Interviewer: Which surface of the target does this binder cover?

Designer: A patch of strands, loops and short helices on a Spirochaetaceae protein containing the C-terminal domain of transcription elongation factor GreA/GreB.

Interviewer: Here is the target: MTTTKNIHLSPTDHQKLSGILKSMKAKGNLKALHLKTLMAELSEAVIVPEGHIPENIVGMGSTVEYFNPLSKTTEKARLVFPVEADAEKRNISVLAPLGAALIGESAGTKVQCQAPDTTWVVEIISVTHQAEN

And the starting 81-residue minibinder: HLSAKESFEELLSVMKFMAFALGEKLAHELYNRFKGLSKKYADTLREIIRIHEGYFMVGEDFEESKEKIIKVLRKIVKEIN

Computed backbone of the complex, before any changes:
């Protein structure tokens, strides 16, 4: 059970994500393995002040450049909460299989995404934490 | 106006998602039919990719996404037969 991944979140983001997952669990909607894994990882998360997420670690609001082996492309996307998720805008929900796999991972890491009936791996190329324009 | 290489990579991506949706055996048969036809079915391949992105990036329901892809693939199988 020892993981190499520690999710880093601001106090506000940790409280928000925890609340979403607890609400889903209470409604019987926390059945997917990637969400159960995310909830377990969140319980061991490191709380950091806003802007103090380590440079190479994917956090909420990070822009992530990654290689997608399914499409054979290098893609750039922002990790967001579900309400802002939009594939055309390249906004990845932290609750989607890809988002849950990315959060807390380091640039340069090959990350395993779990889905029913299949497993695939993305490679994180870079992470950017810039404040938004 | 996809190049031949881009069409093959798009088809390969669809093949991996079809294995996810339909099981390996049926996906293998469809891949063999698709590898010569990807340009003809480009809009259908794009639709499958959009459904896949809805699941993996947005978190749309797994079973709903699977059923949408199966419906798209069944239309193709019917047209080929």
């Amino acid at each position: 059970m020892t993981t190499t991944k520690n999710i880093h979140l601001s106090p506000t983001d940790h409280q928000k994500l925890s609340g979403i997952l607890k609400s889903m669990k209470a409604k019987g909607n926390l059945k997917a393995l990637h969400l159960k894994t995310l909830m377990a990882e969140l319980s061991e998360a490191v709380i950091v002040p806003e802007g103090h997420i380590p440079e190479n670690i994917v956090g909420m609001g990070s822009t992530v450049e990654y290689f997608n082996p399914l499409s054979k492309t290098t893609e750039k996307a922002r990790l967001v909460f579900p309400v802002e998720a939009d594939a055309e805008k390249r906004n990845i929900s932290v609750l989607a299989p890809l988002g849950a796999a990315l959060i807390g991972e380091s640039a340069g890491t090959k990350v395993q995404c779990q889905a029913p009936d299949t497993t695939w791996v993305v490679e994180i190329i870079s992470v950017t934490h810039q404040a938004e324009n | 106006h996809l190049s031949a290489k881009e069409s093959f990579e798009e088809l390969l991506s669809v093949m991996k998602f079809m294995a996810f949706a339909l099981g390996e055996k049926l996906a293998h048969e469809l891949y063999n039919r698709f590898k010569g036809l990807s340009k003809k079915y480009a809009d259908t391949l794009r639709e499958i990719i959009r459904i896949h992105e809805g699941y993996f990036m947005v978190g749309e329901d797994f079973e709903e996404s699977k059923e949408k892809i199966i419906k798209v693939l069944r239309k193709i199988v019917k047209e080929i037969n």

How do they meet?

Designer: Binder helix 3 sets Y55 and F56 against target P97 and A115, and M57 against target A87, R90 and I92. Every structure and binding outcome here is computed, not measured. Each variant is built on the best design so far, the baseline.

Interviewer: Is complex formation favoured or disfavoured by Y55L/M57Y/F62H?

Designer: Strongly disfavoured, in the prediction. The mutations replace two of those helix 3 side chains, plus F62, which rests on target P116. No reliable pose emerges, and their effects can't be separated.

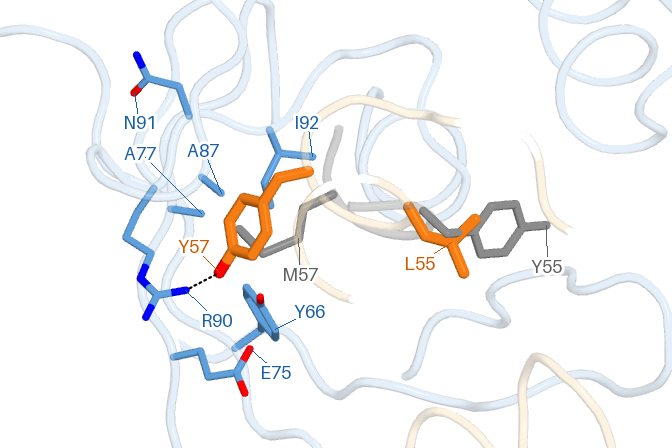
M57Y and Y55L near target A87, R90 and I92, with old side chains gray, new ones orange and target residues blue. The close-ups each come from a single predicted structure, whose polar contacts are dashed; the text follows the consensus of the predictions, so the two can differ.

Interviewer: Is E53M/F56Y bad news for binding?

Designer: Yes, predicted binding suffers. Binder E53 only grazes target A87, whereas F56 lies against target P97, A115 and W120. A hydroxyl may suit that nonpolar patch poorly, though the new pose is uncertain.

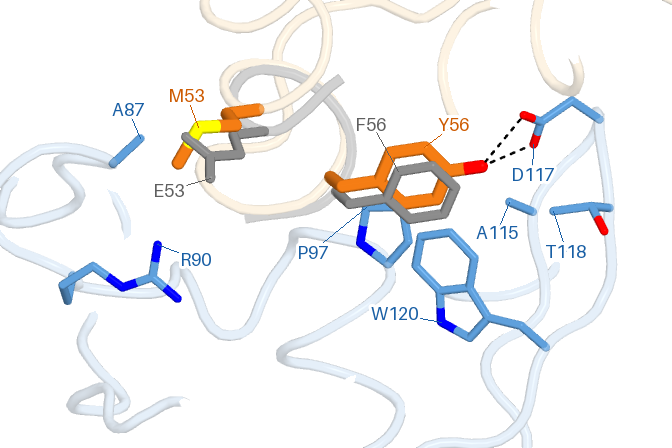
F56Y and E53M with target A87, P97 and W120.

Interviewer: Is L12E/Y55S/F62Y harmful or helpful?

Designer: Very harmful, by prediction, with no dependable pose. Binder L12 has no lasting contact, but Y55 and F62 each meet a target proline. Aromatic rings stack well on proline, so losing one to serine may contribute.

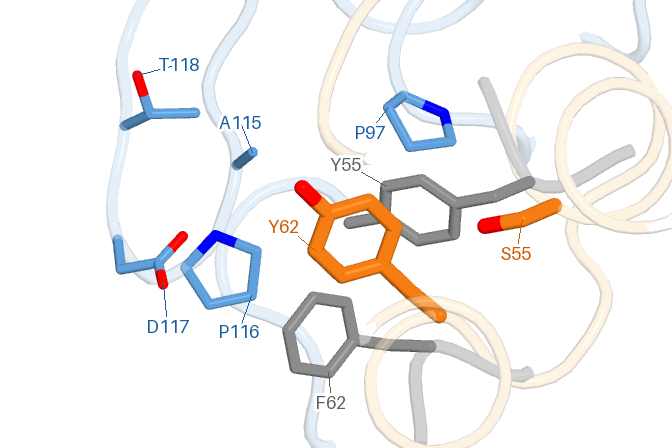
F62Y and Y55S with target P97, A115 and P116.

Interviewer: True or false: F20M/M57T would favour binding.

Designer: False; modelled binding drops steeply, and the placement is unresolved. Binder F20 had leaned on target T118, and threonine may be too short to reach where M57 does.

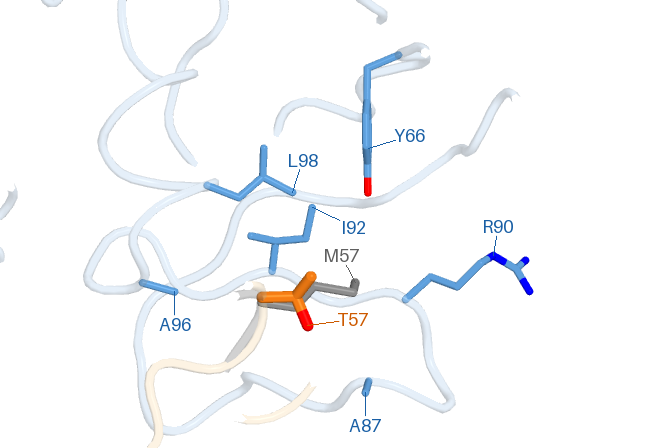
M57T with target A87, R90 and I92.

Interviewer: Would S13N/Y55S/M57L outcompete the baseline?

Designer: No, it is expected to lose badly. Binder S13 merely brushes target S71, so I suspect the two helix 3 mutations, but there is no trustworthy pose to check.

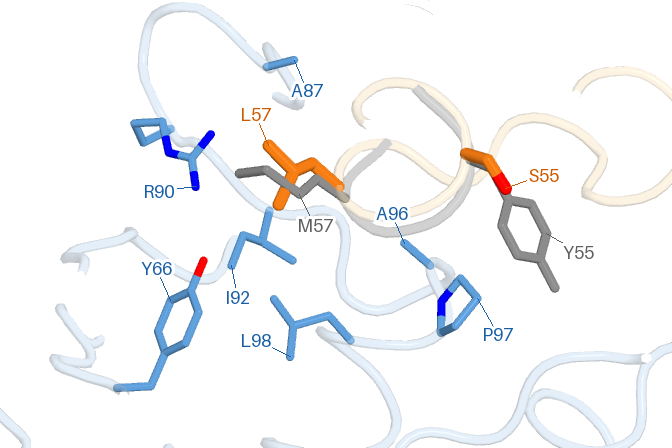
M57L and Y55S with target A87, I92 and P97.

Interviewer: Claim: M57S makes a better binder. Agree or disagree?

Designer: Disagree; it is predicted to bind far worse. This mutation alone unsettles the pose. A small polar serine probably can't replace methionine's long nonpolar reach to target A87, R90 and I92.

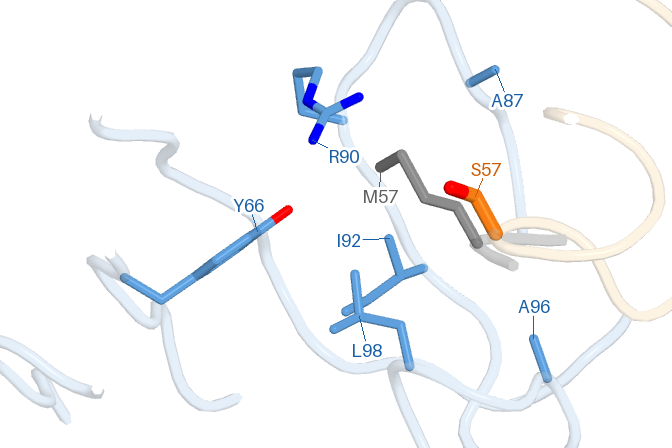
M57S with target A87, R90 and I92.

Interviewer: Does A19S favour or disfavour the complex?

Designer: It greatly favours it in the model, and becomes the baseline. Alanine in this binder loop has no stable contact. Serine rests on target T118 and forms a backbone hydrogen bond with target D117, plausibly securing loop against loop. Binder H28 also gains contact with target S71.

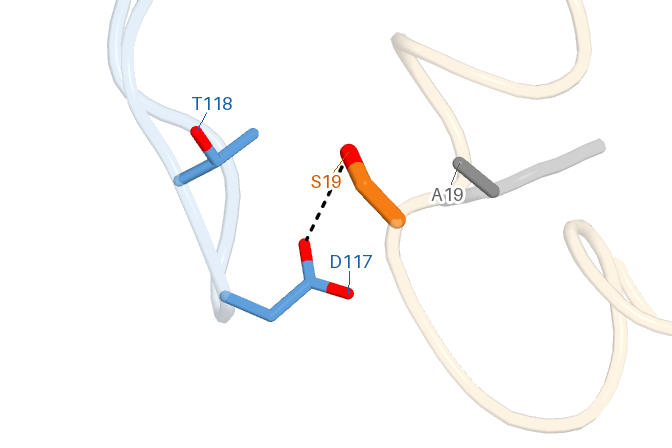
A19S with target D117 and T118.

Interviewer: Is E24A/K25A/V58A bad news?

Designer: No, good news: predicted binding rises, and all three carry forward. Binder positions 24 and 25 stay beside target L70. Position 58 trades packing against target D86 and A87 for light touches on A85, A87, S93 and A96, and binder E29 gains a salt bridge to target K72. Smaller side chains may ease the fit, though none can be credited alone.

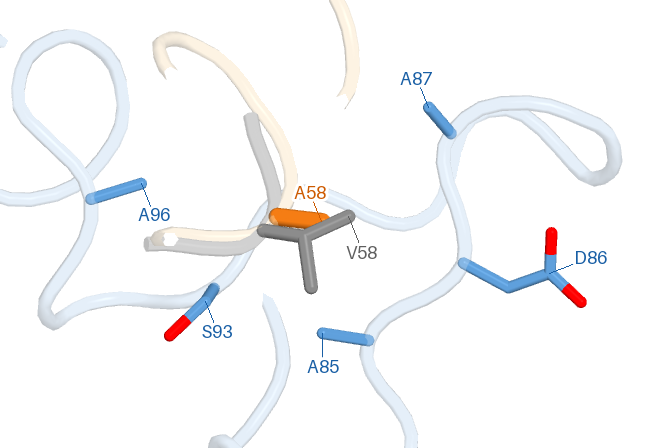
V58A with target A85, D86, A87, S93 and A96.

Interviewer: Does E29D/R50W/F56P help or harm?

Designer: It harms predicted binding severely, leaving no credible pose. Binder E29 and R50 had paired with target K72 and E88. Tryptophan has no charge to offer, and proline may distort helix 3, where F56's backbone bonds to that of target L98.

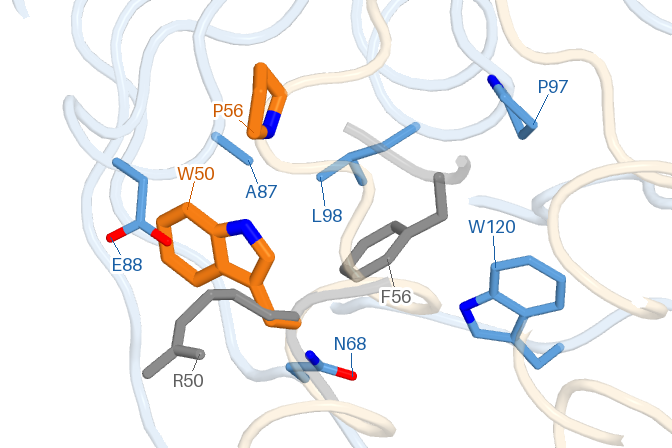
F56P and R50W laid onto the earlier pose, with target E88, L98 and W120.

Interviewer: True or false: G36N would favour binding.

Designer: False; computed binding is about the same. Neither residue holds a target contact from this binder loop, and the baseline keeps glycine.

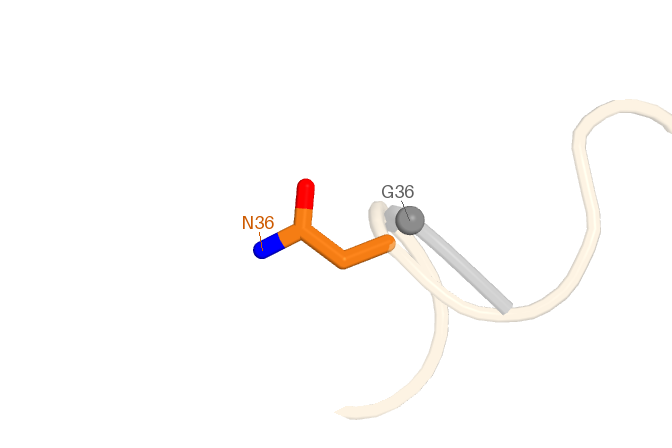
G36N, with no target residue close enough to draw.

Interviewer: Would M57A outcompete the baseline?

Designer: No, it is predicted to lose heavily. The backbone hydrogen bond to target S93 survives, but packing against target A87, R90 and I92 disappears, as does binder E53's salt bridge to R90. The backbone bond alone appears insufficient.

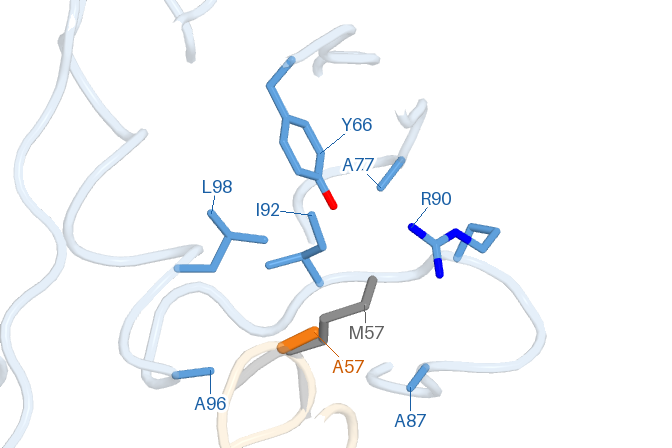
M57A with target A87, R90 and I92.

Interviewer: Claim: S19G/E53A binds better. Agree?

Designer: Disagree; it binds worse in the model. Glycine gives up target T118 and just skims D117, while alanine can't pair with target R90. Either loss could matter.

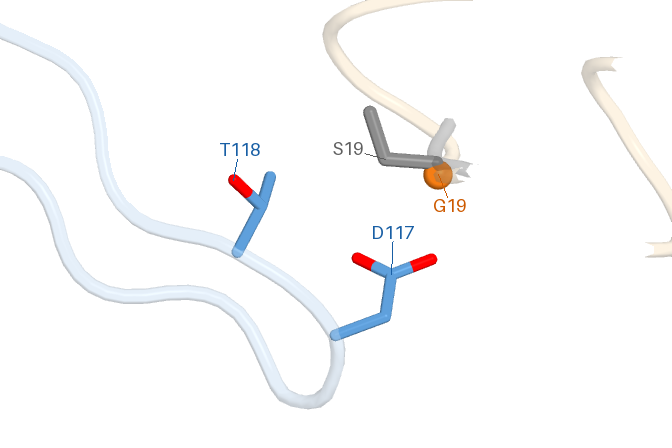
S19G with target D117 and T118.

Interviewer: Is complex formation favoured or disfavoured by F20I/E29V?

Designer: Favoured, by prediction, so both join the baseline. Binder I20 keeps the backbone hydrogen bond to target D117, while V29 loses the salt bridge to target K72. Binder S19 and Y55 gain packing against target D117 and A115 respectively, which may outweigh that loss.

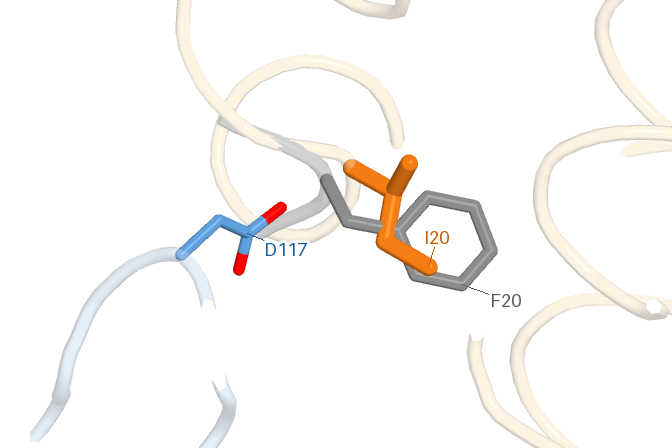
F20I with target D117.

Interviewer: Is H28L/E53F bad news for binding?

Designer: Yes, predicted binding suffers greatly, and no clear pose remains. Binder H28 had lain against target L70 and S71. Phenylalanine can't reproduce E53's charge pairing with target R90, which may be part of the cost.

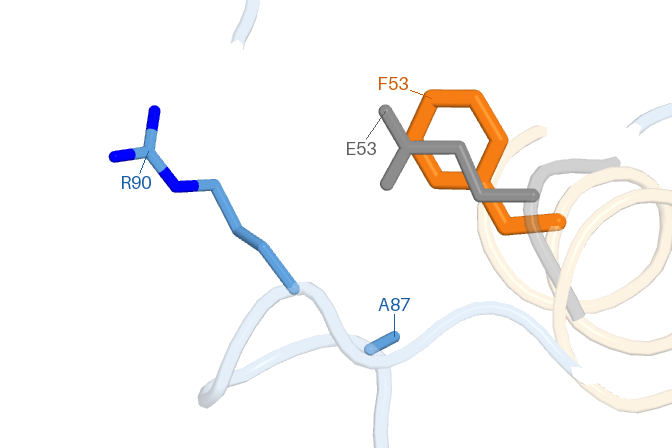
E53F with target A87 and R90.

Interviewer: Is L26I/E60L/L73V harmful or helpful?

Designer: Neither, as modelled, so the baseline stands. None of these positions steadily engages the target before or after, although binder F56 loses contact with target C113.

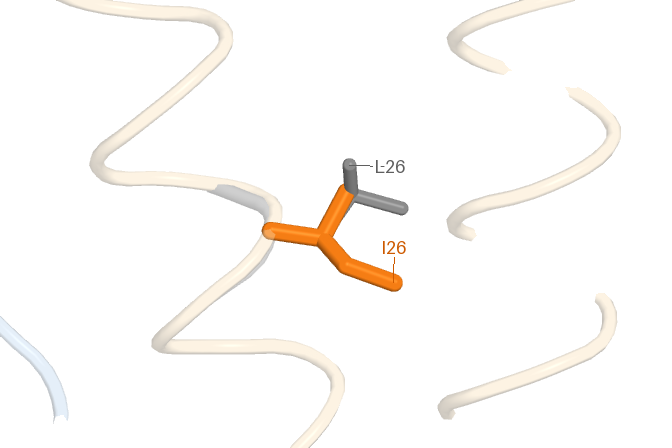
L26I, with no target residue near enough to show.

Interviewer: True or false: S19E/A58P would favour binding.

Designer: False; expected binding falls sharply. Glutamate puts a negative charge where serine meets the target's acidic D117, and proline may strain the backbone beside binder M57. Without a reliable pose, both remain inferences.

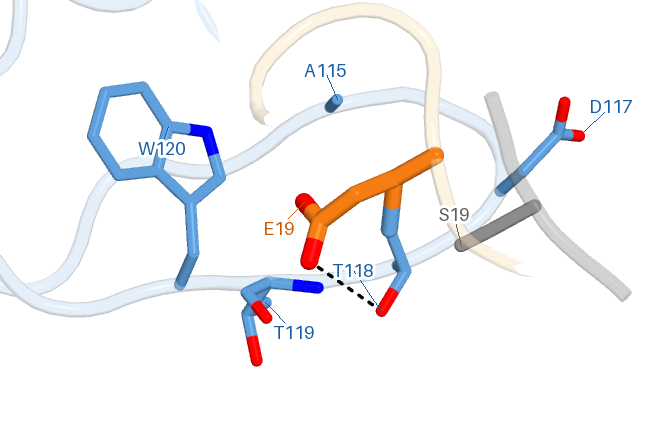
S19E with target D117, T118 and W120.

Interviewer: Would M18G/L26I/L37K outcompete the baseline?

Designer: Plausibly not; the predictions are evenly matched, and the baseline stays. Binder position 18 only grazes target D117 either way, and the others make no sustained contact.

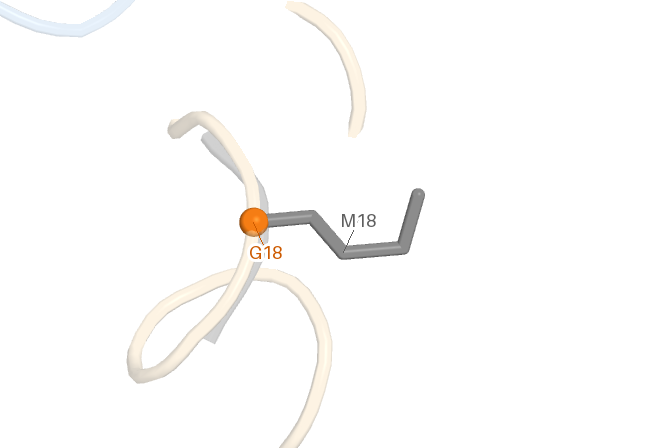
M18G, with no target residue within drawing range.

Interviewer: Claim: H28A/F56W/F62V binds better. Agree or disagree?

Designer: Disagree; predicted binding is far worse. Tryptophan adds contacts with target N68 and V122, and binder H52 reaches target W120. But binder V62 lets go of target P116 and D117, A28 scarcely reaches target L70, A21 and A25 lose their packing there, and S19 leaves target T118. The larger ring might displace the binder, or the two smaller side chains might loosen it.

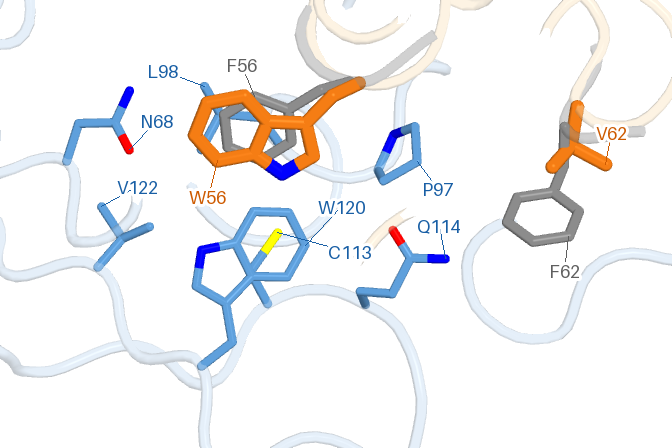
F56W and F62V with target N68, L98, W120 and V122.

Interviewer: Which design comes out best?

Designer: The one carrying A19S/F20I/E24A/K25A/E29V/V58A, predicted to bind far better than the start, with a confidently modelled interface: HLSAKESFEELLSVMKFMSIALGAALAHVLYNRFKGLSKKYADTLREIIRIHEGYFMAGEDFEESKEKIIKVLRKIVKEIN

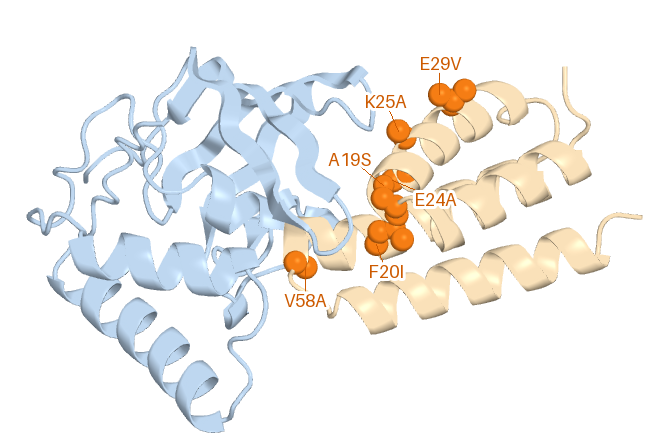
The final complex, with the target pale blue, the binder pale orange and mutated side chains as orange spheres.

Interviewer: So what does this target want from a binder?

Designer: The predictions favour a largely nonpolar core on binder helix 3: Y55 against target P97 and A115, F56 against target L98, C113 and W120, and M57 against target A87, R90 and I92, with backbone hydrogen bonds to target L98 and S93. Methionine has the clearest support, since serine or alanine alone costs heavily.

Around that core, they favour a small polar serine at binder 19 beside target D117 and T118. The best design also keeps binder H28 on target L70 and S71, an aromatic F62 on target P116, and charged R50 and E53 opposite target E88 and R90, though no variant tests these individually.

Avoid shortening M57. With less certainty, because the mutations come in groups, avoid prolines in helix 3, larger rings at 56, an acid at 19 and an uncharged residue at 53.